# Editing a minibinder against 40S ribosomal protein S12

The target is metazoan 40S ribosomal protein S12: MAEEGIAAGGVMDVNTALQEVLKTALIHDGLARGIREAAKALDKRQAHLCVLASNCDEPMYVKLVEALCAEHQINVDDNKKLGEWVGLCKIDREGKPRKVVGCSCVVVKDYGKESQAKDVIEEYFKCKK

The starting binder: GWREREIRRTRRLLRSFNAVLAELEEAAKRMSDGEALAMNRMMRDISRRFIARNERKLARLLQ

Predicted starting complex, target first:
Amino acid sequence: MAEEGIAAGGVMDVNTALQEVLKTALIHDGLARGIREAAKALDKRQAHLCVLASNCDEPMYVKLVEALCAEHQINVDDNKKLGEWVGLCKIDREGKPRKVVGCSCVVVKDYGKESQAKDVIEEYFKCKK
Amino acid sequence: GWREREIRRTRRLLRSFNAVLAELEEAAKRMSDGEALAMNRMMRDISRRFIARNERKLARLLQ
């Protein structure tokens, strides 16, 4: 497992923290991936975090999800990167992602574990107000 | 202050949800696929619930 870049007392940046949070949530079946699953989770008030891709294909439904997320959303600029981070891809023999399916929206329903990454995300929202 | 900002925020949310609901209603008229229609209906139901919640919040703020 690669070391994190915090040995010198640095703080994990939000982008790195987001990737770790999504990975942990995926392992624990805590993600709603895609607009349909995300909207259902938000309606049930199960969402702790929304991640939206700026290059979405379904603006009407994304607009709804944005309004439901209110203050707990993070935007990413590439739906293919979001798809990769949440496991919508095949992993080749060398352990590299390929055949990545773009994902416009992901909701975290369950972070899974306590982590530095989760703490960074929570602090980000406290400072963003 | 804070109360006035919350009123403005709530009114903006209501305008947004009502616009989304209107778009969904128009789109449903052109749908024939059962899965697409079911997703649209689900999204309309969610929108209506959120509108109702925010209308109640607005009423309390205006008391």

All structures and effects on binding described here come from computation, and none has been measured.

## Round 1: M42E+S47T

On the binder's second helix, Met42 packs against target Arg36 and Lys40, while Ser47 grazes target Leu64. What does M42E+S47T do?

Prediction: Binding is improved, and this becomes the running best. Glu42 forms salt bridges with both basic residues, and Thr47 packs against Leu64. Charge pairing and threonine's extra methyl group could each contribute.

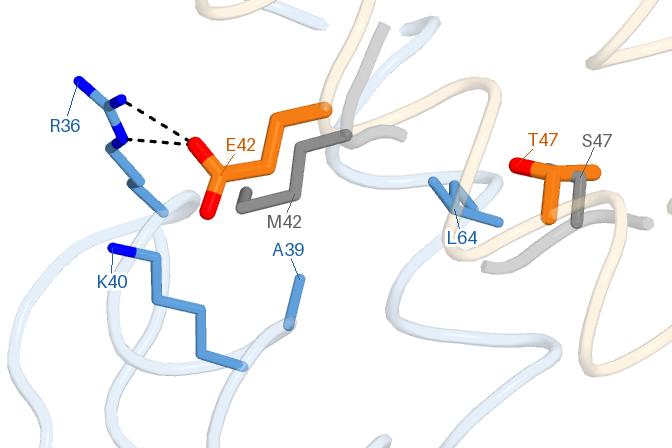
M42E+S47T beside target Arg36, Lys40 and Leu64, with old side chains gray, new ones orange and target residues blue. Only one of the repeated predictions is pictured each time, with dashes for its possible hydrogen bonds; a bond that most other predictions lack is treated as absent in the text.

## Round 2: E42Y+M43W

Binder Glu42 holds those salt bridges, and neighboring Met43 touches target Arg36, Ala39, Tyr61 and Leu64. How does E42Y+M43W fare?

Prediction: Affinity is far lower, so the running best stands. No reliable pose emerges. Losing the charge pairs while adding two bulky rings is a plausible cause.

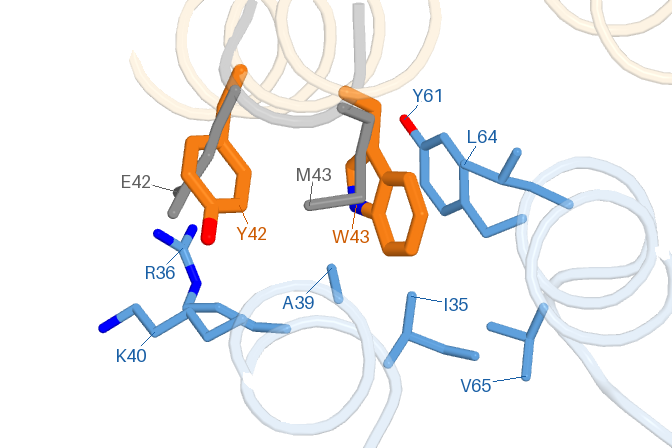
E42Y+M43W with target Arg36, Lys40, Tyr61 and Leu64.

## Round 3: M39V+I46E

Also on the second helix, Met39 lies against target Ile35, Arg36 and Tyr61, and Ile46 against target Ala39, Asp43 and Leu68. What follows from M39V+I46E?

Prediction: Binding is greatly reduced, and the edits are dropped. The model cannot place the binder with confidence. Valine may be too short, and glutamate would bring negative charge into a largely nonpolar spot beside Asp43.

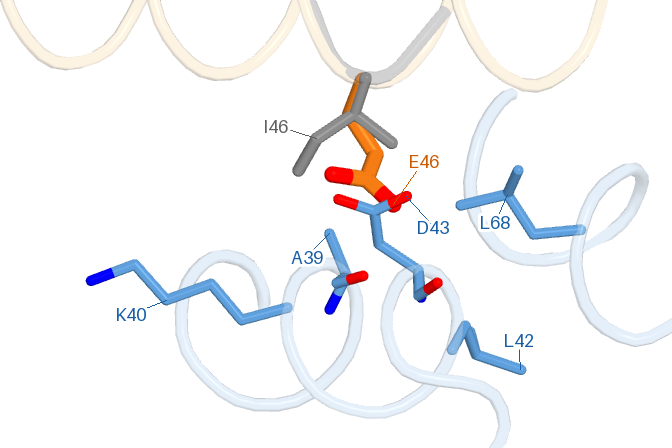
I46E overlaid on the earlier pose, near target Ala39, Asp43 and Leu68.

## Round 4: E23Y+N40D

Glu23, on the binder's first helix, rests against target Met60; Asn40, on the second, brushes target Tyr61. What about E23Y+N40D?

Prediction: The pair weakens binding sharply and is discarded. Tyr23 still meets Met60, Asp40 has no stable partner, and binder Leu24 and Met39 lose some packing. Either the ring or the new charge may unsettle this nonpolar patch.

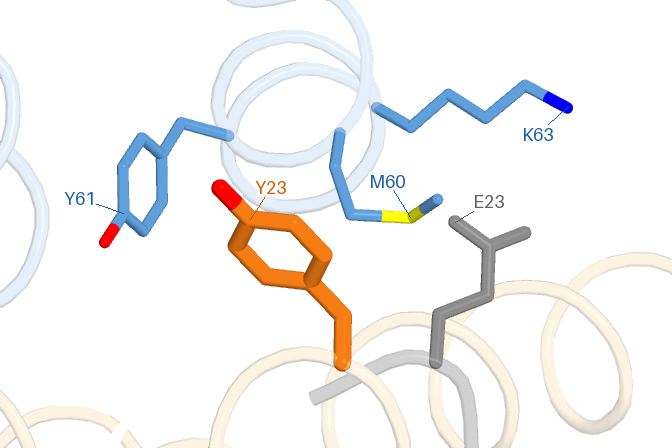
E23Y with target Met60, Tyr61 and Lys63.

## Round 5: F17S+E42H

First-helix Phe17 covers target Leu64, Ala67 and Leu68, while binder Glu42 pairs with target Arg36 and Lys40. What does F17S+E42H change?

Prediction: Affinity is lower, and neither edit stays. Ser17 only skims Ala67, and His42 hardly reaches Arg36. Hydrophobic cover and salt bridges disappear together, so both losses may matter.

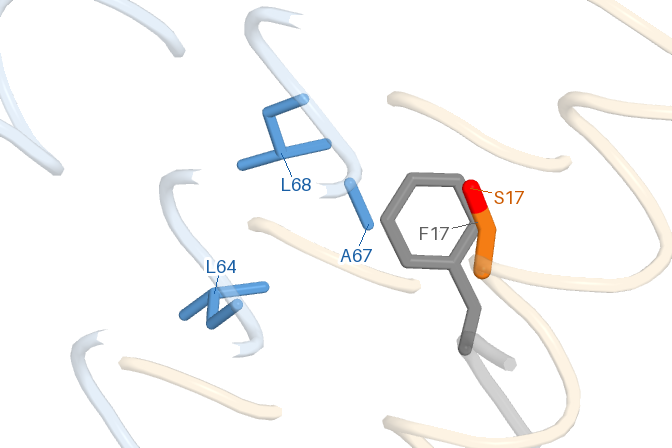
F17S with target Leu64, Ala67 and Leu68.

## Round 6: F17Y+M43W

Binder Phe17 and Met43 both touch target Leu64, one from each helix. How does F17Y+M43W compare with the running best?

Prediction: It binds more weakly and is set aside. Trp43 reaches further, to target Ile35, Leu42, Val65 and Leu68, but Tyr17 loses Leu64, and binder Leu13 and Glu23 lose packing. The larger rings may push the first helix out of place.

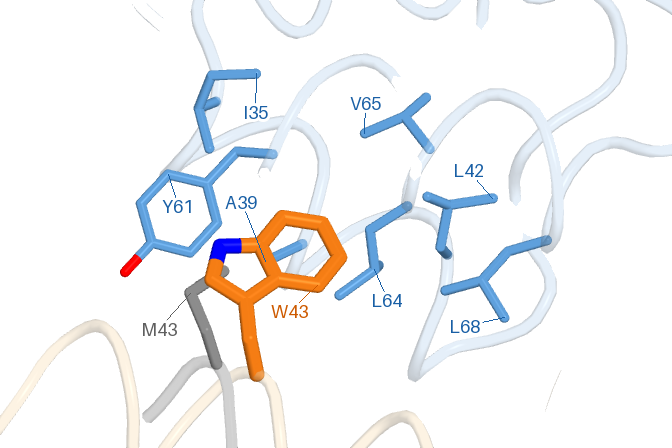
M43W among target Ile35, Leu42, Tyr61, Leu64, Val65 and Leu68.

## Round 7: F50M+N54L

Further along the second helix, Phe50 contacts target Leu42, Asp43 and Leu68, while Asn54 has no steady partner. What is the effect of F50M+N54L?

Prediction: Binding is strengthened, giving a new running best. Met50 keeps only Leu68, and Leu54 makes no lasting contact, so the contacts do not explain the gain. Leucine's greater tendency to form helices might help.

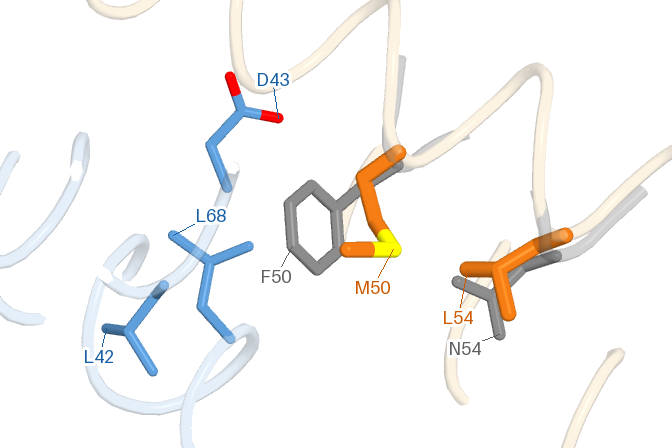
F50M+N54L with target Leu42, Asp43 and Leu68.

## Round 8: M39R+M50G

Binder Met39 packs against target Ile35, Arg36 and Tyr61, and Met50 against target Leu68. Where does M39R+M50G lead?

Prediction: Binding is much weaker, and the running best is retained. Arg39 keeps Tyr61 and pairs with target Glu58 but gives up Ile35 and Arg36; Gly50 has no steady contact. Lost packing or glycine's loosening of the helix probably outweighs the new salt bridge.

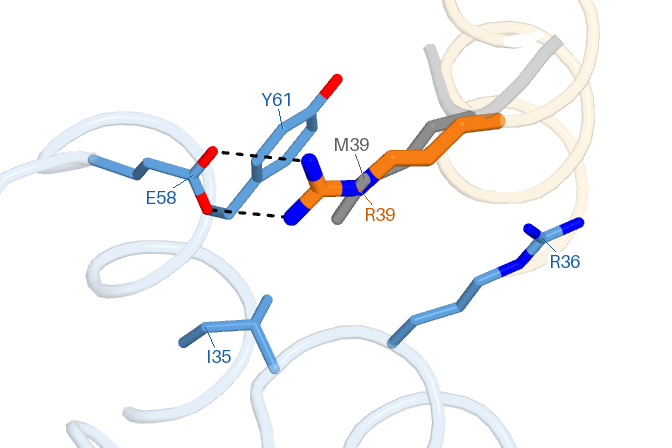
M39R with target Ile35, Arg36, Glu58 and Tyr61.

## Round 9: R9E+E23R

On the first helix, Arg9 lightly touches target Glu71, while Glu23 packs against target Met60 and pairs with Lys63. What happens when R9E+E23R reverses both charges?

Prediction: Affinity is lower, so the original charges stay. Glu9 has no stable contact, and Arg23 only grazes Met60 and Lys63. Each now matches the charge of its former neighbor, which suggests repulsion.

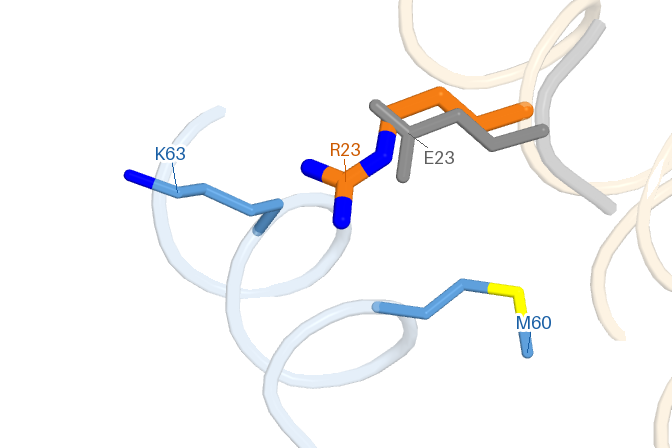
E23R with target Met60 and Lys63.

## Round 10: N40M+R53Y

Binder Asn40 brushes target Tyr61; Arg53, on the same helix, pairs with target Asp43 and sits near the like-charged Arg45. What does N40M+R53Y bring?

Prediction: Binding is reduced, and the pair is not kept. Met40 packs against target Met60 and Tyr61, but Tyr53 merely skims Arg45. The lost salt bridge may cost more than the added packing returns.

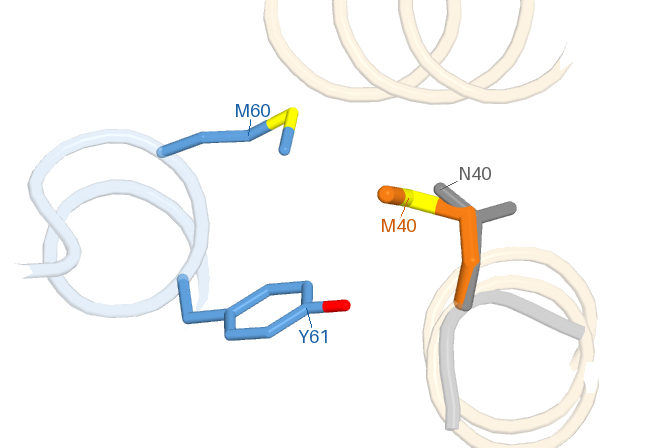
N40M with target Met60 and Tyr61.

## Round 11: M39D+M50L

Binder Met39 still rests on target Ile35, Arg36 and Tyr61, and Met50 on target Leu68. How does M39D+M50L turn out?

Prediction: The binder holds far more weakly, leaving the running best in place. The pose shifts: Asp39 pairs with target Lys40 but lies near acidic Glu37, and Leu50 only brushes target Leu64, Ala67 and Glu71. A short, charged side chain probably cannot replace methionine's packing, though Leu50 may contribute.

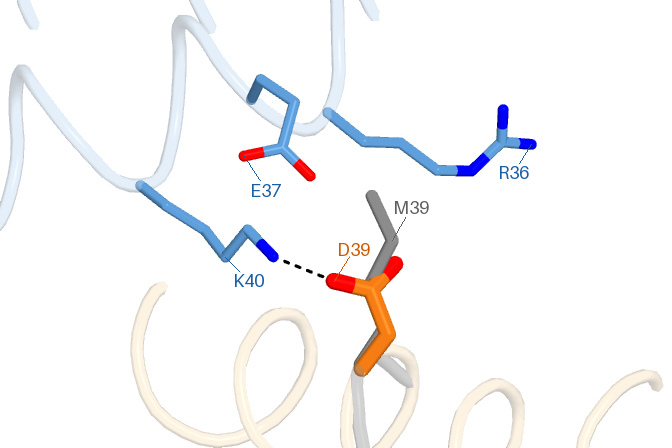
M39D near target Arg36, Glu37 and Lys40, with the old binder overlaid on the new pose.

## Round 12: E23Q

Binder Glu23 touches target Met60 and forms a salt bridge with Lys63. What does E23Q, which removes the charge, do?

Prediction: Binding is essentially unchanged, and Glu23 remains. Gln23 makes only light contact with either residue, so the salt bridge appears to contribute little.

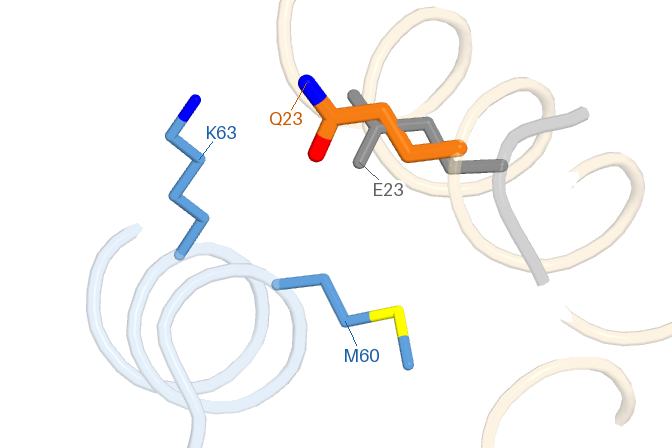
E23Q with target Met60 and Lys63.

## Round 13: M50A

Binder Met50 packs against target Leu68. What comes of shortening it with M50A?

Prediction: Affinity is higher, and this becomes the running best. Ala50 just touches target Leu68 and Glu71, while binder Arg53 gains a salt bridge to Glu71 and Met43 packs against target Arg36. A small, helix-favoring residue may let its neighbors settle closer.

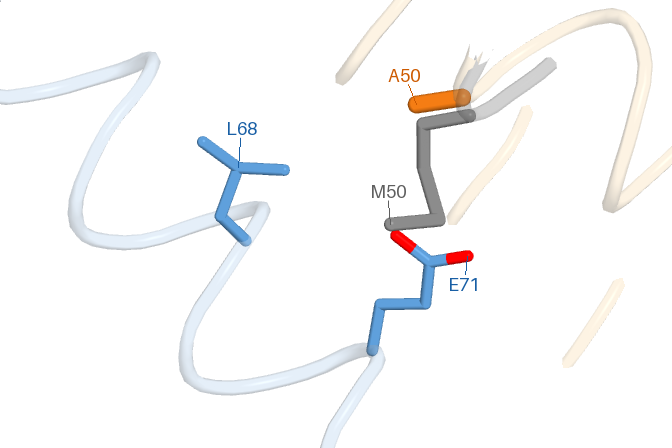
M50A with target Leu68 and Glu71.

## Round 14: R53D

Binder Arg53 now bridges target Asp43 and Glu71, though it stays near Arg45. How does R53D fare?

Prediction: Binding is reduced, so arginine stays. Asp53 pairs with Arg45 but loses both acidic partners, and binder Arg9 loses its hydrogen bonds to the backbone of target Ala70 and Glu71. The two acids seem to matter more than the one arginine.

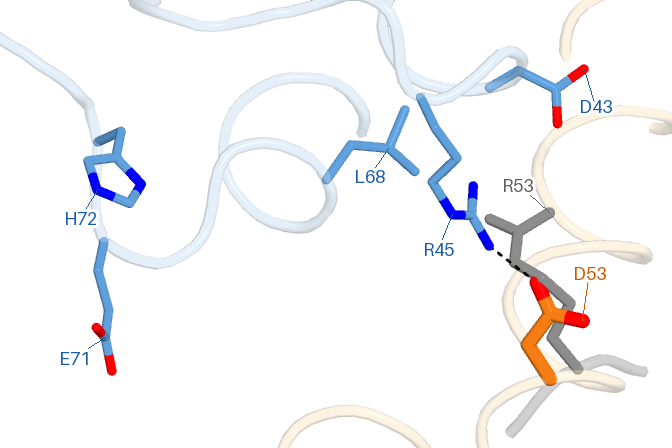
R53D with target Asp43, Arg45 and Glu71.

## Round 15: S16Y+E23K

On the first helix, Ser16 grazes target Ala67, and Glu23 pairs with target Lys63. What does S16Y+E23K do?

Prediction: Affinity is much lower, and both edits are dropped. Tyr16 packs against Lys63 and Ala67, Lys23 only skims target Met60, and binder Arg9 loses its backbone hydrogen bonds. The ring may prop the helix away, or Lys23 may repel Lys63.

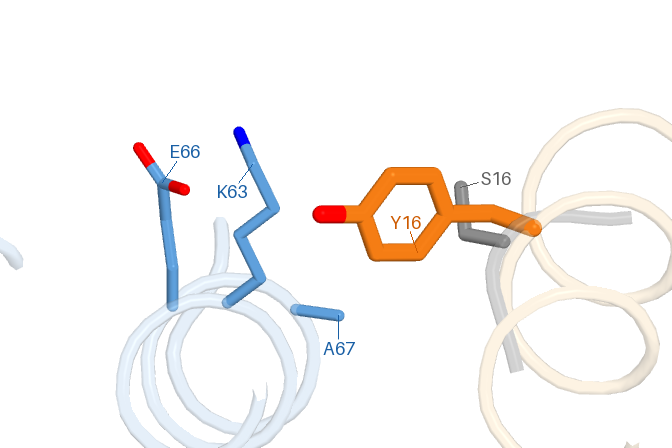
S16Y with target Lys63, Glu66 and Ala67.

## Round 16: L13N+V20D

First-helix Leu13 lies against target Ala70 and Glu71, and Val20 against target Lys63 and Leu64. What follows from L13N+V20D?

Prediction: Binding is greatly weakened, and the running best holds. The binder shifts, with Asn13 brushing target Ala67 and Asp20 meeting Met60 and pairing with Lys63; binder Phe17 loses target Leu68. These polar side chains seem unable to replace the nonpolar contacts.

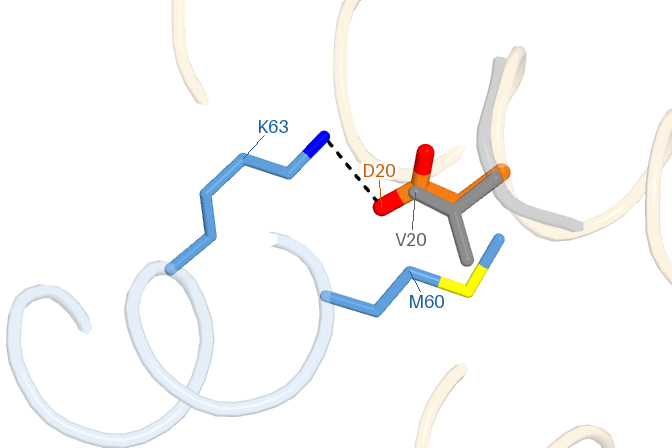
V20D near target Met60 and Lys63, with the old binder overlaid on the new pose.

## Round 17: F17W

Binder Phe17 spans target Leu64, Ala67, Leu68 and Glu71. How does the larger ring of F17W compare?

Prediction: The design binds far more weakly, and Phe17 is retained. Trp17 keeps all but Glu71, while binder Leu13 loses its packing and Arg9 its hydrogen bond to Glu71. The extra bulk probably lifts that end of the helix.

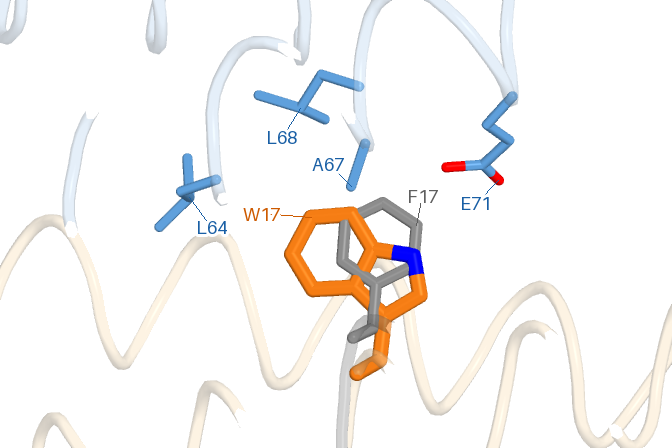
F17W with target Leu64, Ala67, Leu68 and Glu71.

## The resulting design

The overall best comes from round 13 and carries M42E+S47T+F50A+N54L. Its interface is modelled with confidence, with Leu54 now packing against target Glu71, and its predicted affinity is far higher than the starting binder's.

Its sequence: GWREREIRRTRRLLRSFNAVLAELEEAAKRMSDGEALAMNREMRDITRRAIARLERKLARLLQ

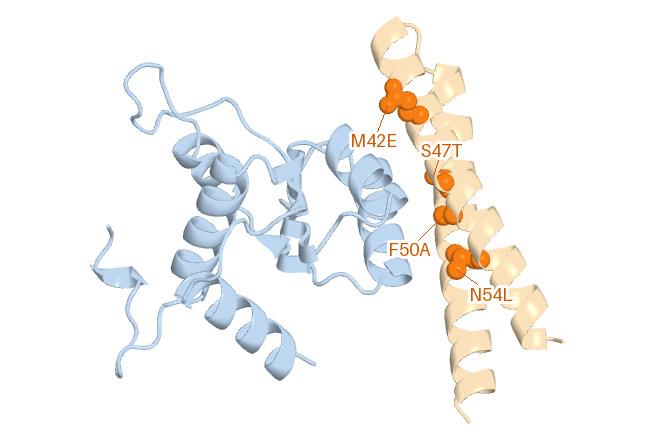
The whole final complex, with the target pale blue, the binder pale orange and side chains that differ from the start as orange spheres.

## What does this target want from a binder?

The predictions favor a closely fitted nonpolar face over target Ile35, Ala39, Met60, Tyr61, Leu64, Ala67, Leu68 and Ala70. Binder Leu13, Phe17, Val20 and Leu24 supply it from one helix, and Met39, Met43 and Ile46 from the other. Position 50 does best with alanine.

Around that face, they favor complementary charges: binder Glu42 for target Arg36 and Lys40, and binder Arg53 for target Asp43 and Glu71, with binder Arg9 hydrogen-bonding to the backbone of target Ala70 and Glu71. Binder position 23 accepts glutamate or glutamine.

They disfavor tryptophan at binder position 17 and aspartate at 53. On less direct evidence, from paired edits, they also disfavor polar or charged residues in the nonpolar face, large rings at 16 or 43, and positive charge at 23.